The target is a DUF1840 domain-containing protein from a Pseudomonadales bacterium.

Target sequence: MLIRFKSDKSGSFIMQESVAAPLLRMMGMSGGTEGAVSEDALRAALQHLEAALAAEQQPQQEREEDDEGEDEEEPVIGLAVRATPLLEMLRKAQAADGYVMWQPD

Starting minibinder sequence: SKKPSEKDIEIIVADFFAAKTLSELKNKVKKYLKKNGYKNVDKEEFKAKLKEYLKQFENKEFQEEVLKHIEAAIIAIQKEEAQ

Predicted starting complex, target first:
């Protein structure tokens, strides 16, 4: 299932539900595939998401580079990279008093 | 050679977000292209549309990472089909 994120301050984008659901939980949203945030709820969602992503990055500070050859099972991108479009959308909306919403595409 | 639609680009970028490895990304993109009848992808047209779509994001390092990984996946797919 694809989830579309929309805002009055940004272009829209889609994510697979498997990617969107963890990010929405980090925003403090209770399950489900649709919702919206504005004003204080938007600020809280952004703060929660930023805090959760910062906590996720700490575990990898221990080893960084374990180049044991070409292990194709190694993650190519981290959760923080996947979150970039949503973070930018939330930040733009907060700065401009906009909204962010999401729904099944 | 078929031109990718804007929807194709959105879905392939969503595949990038869902993939954990370059191999997984390649397999997702290959499956999508085969399912939608793409036999030969015009790499230049695809790259141009992908760049245009990625411009909506401010982070240029992010744009470059997505572009590089998706291009690598397409190149790998085409190498497999040439064999």
């Amino acid at each position: 299932m694809l989830i579309r994120f929309k805002s009055d301050k940004s272009g829209s984008f889609i994510m697979q539900e498997s990617v969107a659901a963890p990010l929405l939980r980090m925003m403090g949203m209770s399950g489900g595939t649709e919702g919206a945030v504005s004003e204080d709820a938007l600020r809280a969602a952004l703060q929660h998401l930023e805090a959760a992503l910062a906590a996720e990055q700490q575990p990898q500070q221990e080893r960084e580079e374990d180049d044991e050859g070409e292990d194709e099972e190694e993650p190519v991108i981290g959760l923080a990279v996947r979150a970039t479009p949503l973070l930018e959308m939330l930040r733009k909306a907060q700065a401009a008093d906009g909204y962010v919403m999401w729904q099944p595409d | 050679s078929k031109k990718p639609s804007e929807k194709d680009i959105e879905i392939i970028v969503a595949d990038f977000f869902a993939a954990k490895t370059l191999s997984e990304l390649k397999n997702k993109v290959k499956k999508y292209l085969k399912k939608n009848g793409y036999k030969n992808v015009d790499k230049e047209e695809f790259k141009a549309k992908l760049k245009e779509y990625l411009k909506q994001f401010e982070n240029k390092e992010f744009q470059e990472e997505v572009l590089k990984h998706i291009e690598a996946a397409i190149i790998a797919i085409q190498k497999e089909e040439a064999q």

Nothing here has been measured; all structures and effects on binding are a model's predictions.

## Variant 1: positions 14 and 62

The binder changes from alanine 14 to isoleucine and phenylalanine 62 to leucine. Ala14, in helix 1, rests against target Ile14 and Met15; Phe62, in helix 4, covers target Val81, Thr84 and Pro85. Computed binding goes down sharply, and the starting design remains the parent. The variant cannot be placed reliably on the target. Crowding at position 14 is a plausible cause, though neither substitution is tested alone.

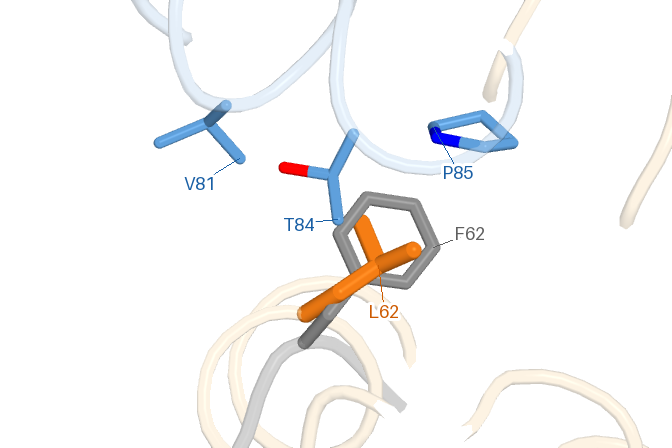
Phenylalanine 62 to leucine, with the old side chain gray, the new one orange, and target Val81, Thr84 and Pro85 blue. Throughout, dashed lines are the polar contacts of just the one model drawn; the description keeps to bonds found in a majority of the models.

## Variant 2: positions 16 and 62

Phenylalanine 16 to threonine shortens a helix 1 residue lying on target Ile77, while phenylalanine 62 to alanine removes the ring over target Val81, Thr84 and Pro85. Predicted binding is essentially unchanged, and the parent stays. Thr16 only grazes Ile77 and Ala62 keeps just Thr84, but binder Phe17 picks up Ile77 and Val81, which may compensate.

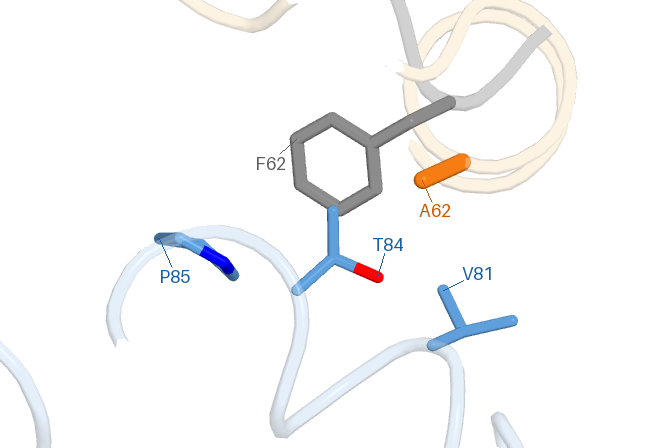
Phenylalanine 62 to alanine, beside target Val81, Thr84 and Pro85.

## Variant 3: positions 11, 20 and 22

The substitutions are isoleucine 11 to arginine, lysine 20 to tyrosine and leucine 22 to valine. Ile11 in helix 1 brushes target Leu2 and Ile14, loop residue Lys20 skims target Pro75 to Ile77 and Arg82, and Leu22 in helix 2 has no lasting contact. The variant scores below the parent and is dropped. Arg11 meets target Leu2, Val22 meets Pro75, and Tyr20 lies on Val76 while pairing backbones with Ile77. However, binder Lys7 loses its salt bridge to target Asp105, perhaps outweighing these gains.

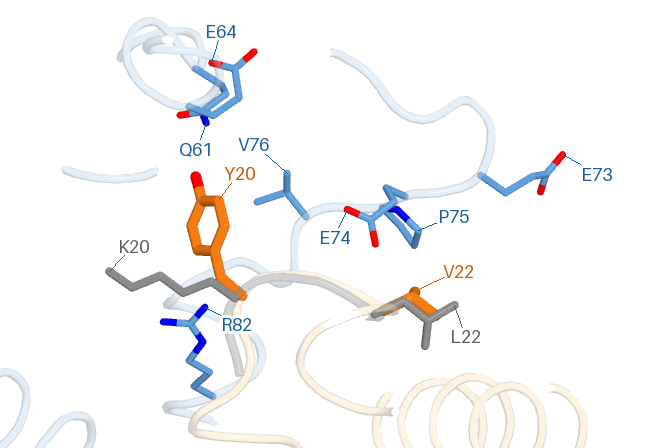
Lysine 20 to tyrosine and leucine 22 to valine, near target Glu74, Pro75, Val76 and Arg82.

## Variant 4: positions 19 and 67

Alanine 19 to serine is paired with leucine 67 to valine. Ala19, just after helix 1, makes a backbone hydrogen bond to target Arg82; Leu67 in helix 4 has no persistent target partner. The modelled interface improves, and this variant becomes the parent. Ser19 only brushes target Ile77 and Arg82, Val67 stays uninvolved, and binder Phe16 gains target Val81. A subtle repacking may be responsible, but neither substitution can be singled out.

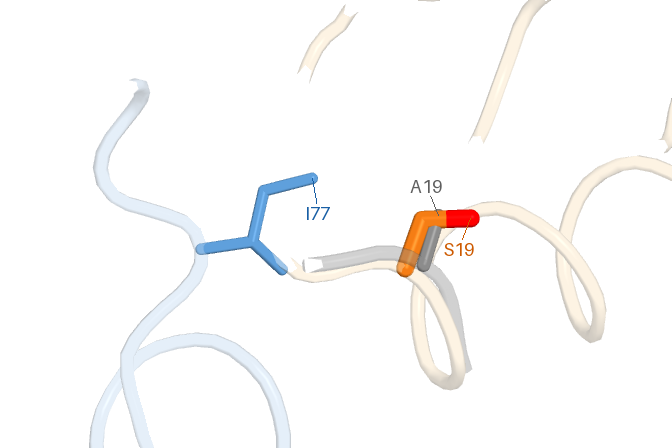
Alanine 19 to serine, beside target Ile77.

## Variant 5: positions 15 and 62

Aspartate 15 to threonine alters a helix 1 residue hydrogen-bonded to target Gln16, and phenylalanine 62 to methionine revisits the patch of target Val81, Thr84 and Pro85. Computed binding holds about level, so the parent is retained. Thr15 hardly reaches Gln16, while Met62 keeps Thr84 and Pro85. Neither the hydrogen bond nor the aromatic ring appears essential.

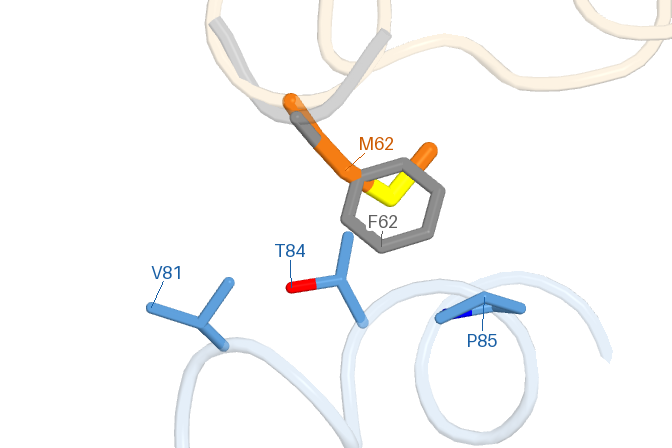
Phenylalanine 62 to methionine, with target Val81, Thr84 and Pro85.

## Variant 6: position 14

Alanine 14 to arginine puts a long, charged side chain where a methyl group meets target Ile14. The variant scores far below the parent and is discarded. No dependable binding geometry emerges. Helix 1 probably lies so close to the target strand that only a small residue fits here.

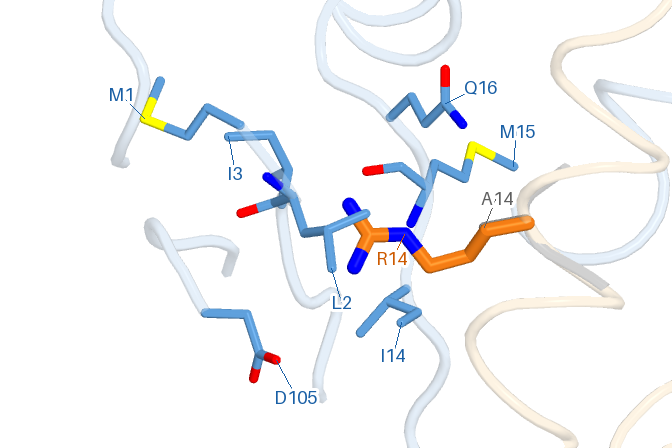
Alanine 14 to arginine, overlaid on the parent's pose near target Leu2, Ile14, Met15 and Gln16.

## Variant 7: positions 10, 14 and 20

This variant combines glutamate 10 to glutamine, alanine 14 to methionine and lysine 20 to glutamine. Glu10 in helix 1 forms a salt bridge with target Arg4 and, like Ala14, touches target Ile14; Lys20 skims target Glu74 to Ile77 and Arg82. Predicted binding is greatly reduced, and the parent stands. Again the binder's placement is uncertain. Bulk at position 14 is the recurring suspect, although neutralizing Glu10 could contribute.

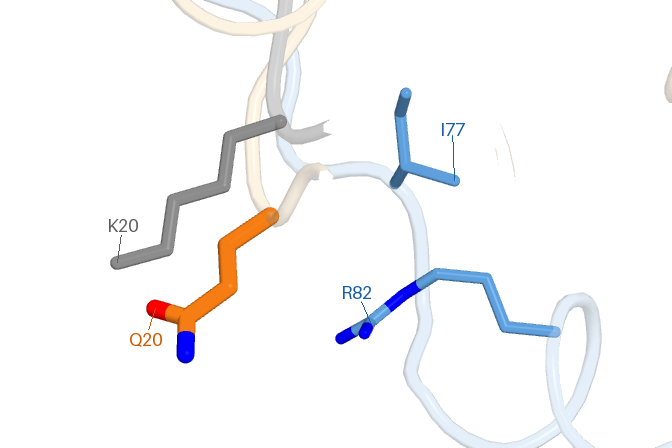
Lysine 20 to glutamine, near target Ile77 and Arg82.

## Variant 8: positions 56 and 57

Glutamine 56 to lysine accompanies phenylalanine 57 to leucine. Gln56 in helix 3 touches target Gly11 and hydrogen-bonds to the backbone of Ser12; loop residue Phe57 rests on target Phe13 and Pro85. The modelled interface deteriorates severely, and neither change is kept. Lys56 preserves the glutamine's contacts, but Leu57 loses Phe13, and binder Asn59 loses its backbone hydrogen bond to target Glu88. Lost aromatic packing is a likely cause, though the added charge cannot be excluded.

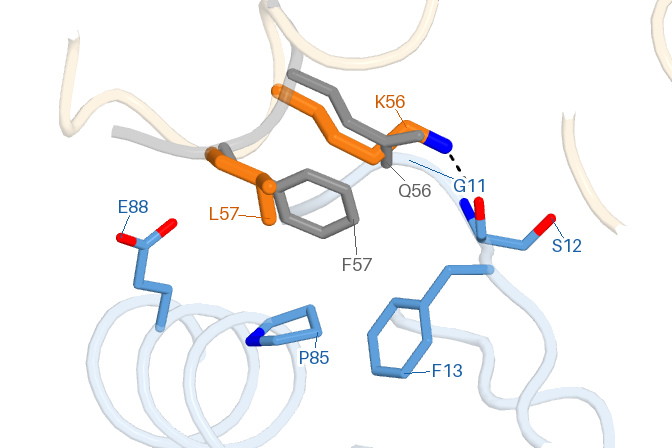
Glutamine 56 to lysine and phenylalanine 57 to leucine, with target Gly11, Ser12, Phe13 and Pro85.

## Variant 9: positions 7 and 11

Helix 1 receives lysine 7 to glutamine and isoleucine 11 to alanine. Lys7 pairs with target Asp105 close to the like charge of Arg4, and Ile11 lightly touches target Leu2 and Ile14. Computed binding goes down steeply, leaving the parent in place. Neither new residue holds a contact with the target. The missing salt bridge, the smaller hydrophobic surface or both may loosen this end of the helix.

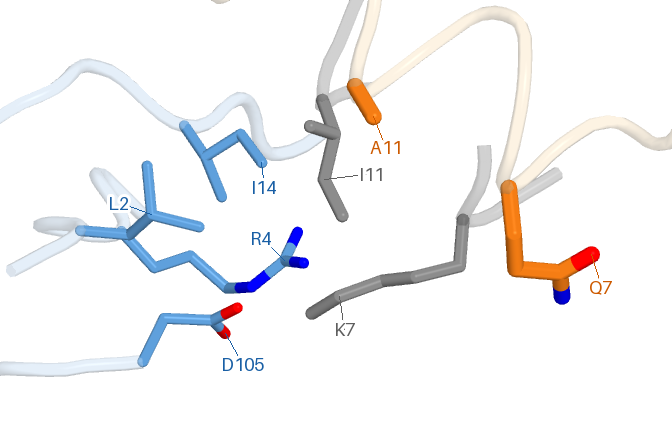
Lysine 7 to glutamine and isoleucine 11 to alanine, with target Leu2, Arg4, Ile14 and Asp105.

## Variant 10: positions 7 and 18

Lysine 7 to arginine changes the partner of target Asp105, and alanine 18 to serine changes a helix 1 residue resting on target Gln16. Predicted binding is improved, and both are carried forward. Arg7 keeps the salt bridge and Ser18 the packing. Binder Ser23 gains a hydrogen bond to target Glu74, while binder Asp15 loses its bond to Gln16. Arginine's broad charged group may suit the carboxylate better, but the serine could matter as much.

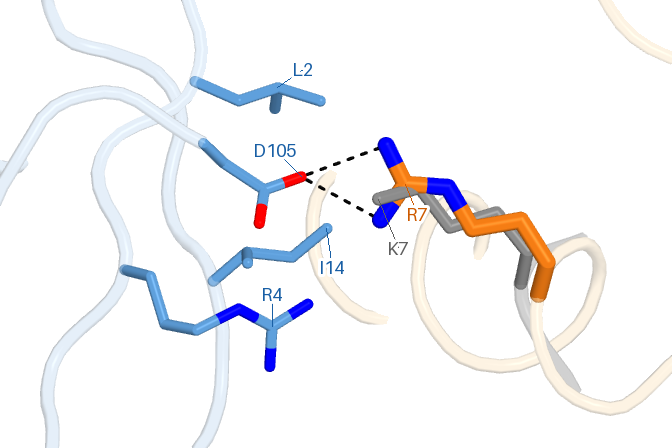
Lysine 7 to arginine, near target Arg4 and Asp105.

## Variant 11: position 58

Glutamate 58 to tyrosine replaces a loop residue that forms a salt bridge with target Lys92 and a backbone hydrogen bond to target Glu88. This design scores far below the parent and is set aside. Tyr58 retains the backbone bond, lies against both residues and hydrogen-bonds to Lys92. These neutral contacts apparently cannot replace the charge pair.

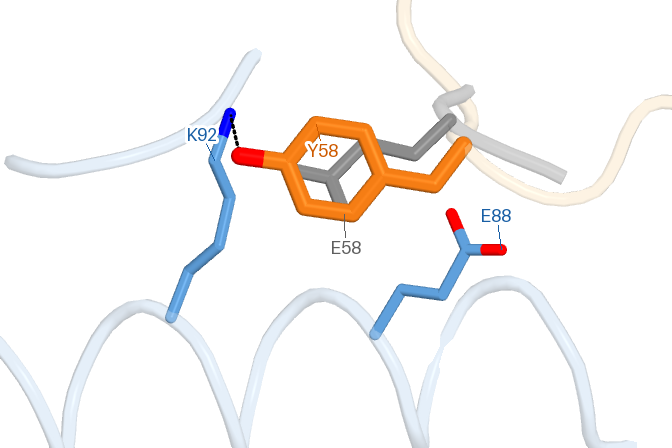
Glutamate 58 to tyrosine, with target Glu88 and Lys92.

## Variant 12: position 65

In helix 4, glutamate 65 to phenylalanine replaces a side chain that just reaches target Val81. Computed binding goes up, giving a new parent. Phe65 settles on target Ile77 and Val81, while binder His69 leaves Ile77. A nonpolar ring probably suits these aliphatic residues better than a carboxylate, which is costly to strip of water.

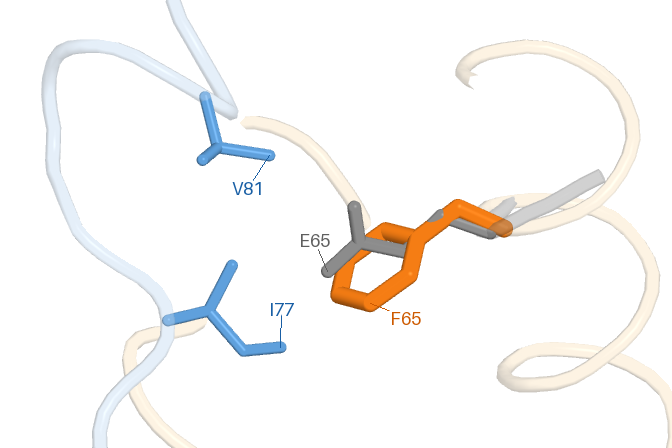
Glutamate 65 to phenylalanine, with target Ile77 and Val81.

## Variant 13: position 20

Lysine 20 to glycine removes the side chain of a loop residue whose backbone now hydrogen-bonds to that of target Ile77. The modelled interface deteriorates, and lysine stays. Gly20 lacks the bond and only skims target Val76, Ile77 and Arg82. Glycine's flexibility may make the pairing harder to hold, so even a backbone contact can depend on residue type.

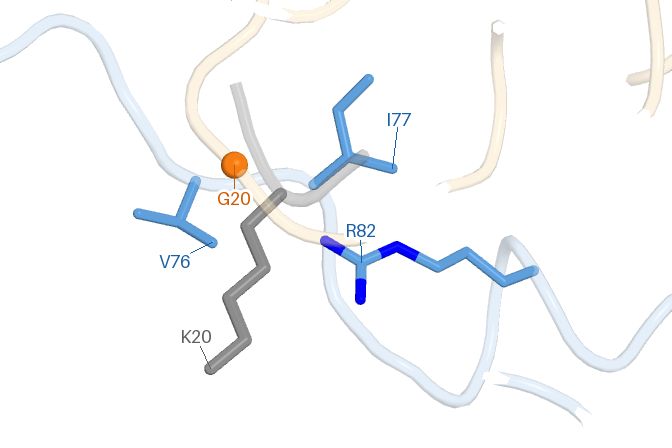
Lysine 20 to glycine, near target Val76, Ile77 and Arg82.

## Variant 14: position 17

Phenylalanine 17 to isoleucine alters a helix 1 residue that touches target Met15 and Pro85 and makes a backbone hydrogen bond to Arg82. Predicted binding is about the same, and the substitution is not adopted here. Ile17 keeps Met15 and the bond, trading Pro85 for packing against Arg82. The site seems to accept either hydrophobic shape.

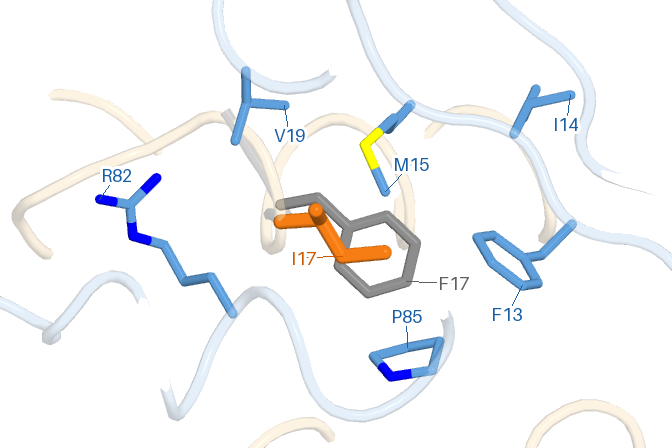
Phenylalanine 17 to isoleucine, among target Met15, Val19, Arg82 and Pro85.

## Variant 15: positions 15 and 16

Aspartate 15 to glutamate comes with phenylalanine 16 to histidine. In the parent, Asp15 grazes target Gln16 and Phe16 lies on target Ile77. Computed binding goes down, and the pair is rejected. Glu15 hydrogen-bonds to Gln16, but His16 leaves Ile77 and merely brushes target Arg82. The lost hydrophobic packing may cost more than the polar bond returns.

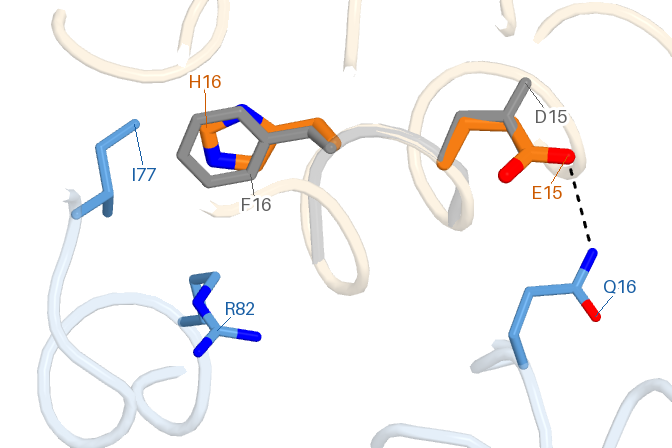
Aspartate 15 to glutamate and phenylalanine 16 to histidine, with target Gln16, Ile77 and Arg82.

## Variant 16: positions 15, 17 and 76

Aspartate 15 to leucine and alanine 76 to leucine join phenylalanine 17 to isoleucine. Asp15 grazes target Gln16, Phe17 engages target Met15, Arg82 and Pro85, and Ala76 in helix 4 has no regular target contact. The variant scores above the parent and replaces it. Ile17 nestles against target Met15, Val19 and Arg82; binder Ser18 hydrogen-bonds to Gln16, and binder Asn59 reaches target Thr84. Neither leucine gains a contact. Since Ile17 alone is neutral, one or both leucines probably contribute, though the contacts do not show how.

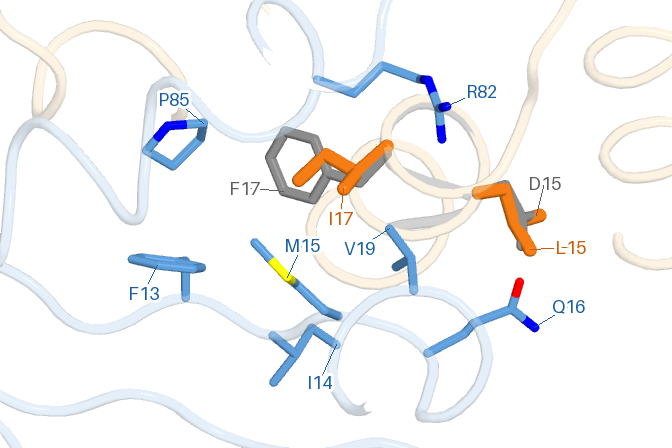
Aspartate 15 to leucine and phenylalanine 17 to isoleucine, with target Met15, Gln16, Val19 and Arg82.

## What the target asks of a binder

Variant 16 is the best design, with a confidently modelled interface and predicted binding far above the start. It carries Arg7, Leu15, Ile17, Ser18, Ser19, Phe65, Val67 and Leu76.

Final sequence: SKKPSERDIEIIVALFISSKTLSELKNKVKKYLKKNGYKNVDKEEFKAKLKEYLKQFENKEFQEFVVKHIEAAIILIQKEEAQ

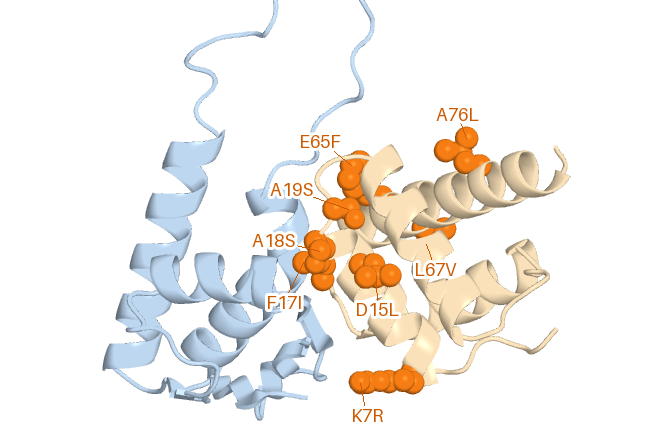
The final complex, with the target pale blue, the binder pale orange and side chains that differ from the start as orange spheres.

The predictions favor a binder whose first helix lies close against target Ile14 and Met15, with a small alanine at position 14. They also favor complementary charges: a positive residue at 7 for target Asp105, glutamate at 58 for target Lys92 and, less certainly, glutamate at 10 for target Arg4. The preferred hydrophobic contacts are phenylalanine at 57 for target Phe13 and Pro85, phenylalanine at 65 for target Ile77 and Val81, and isoleucine or phenylalanine at 17 for target Met15. Binder residues 20 to 23 add backbone hydrogen bonds to target Glu74 and Ile77.

Binder positions 15 and 62 appear more tolerant, and the evidence at 16 is mixed. The computed results argue against enlarging residue 14, neutralizing 7 or 58, removing the ring at 57 or placing glycine at 20.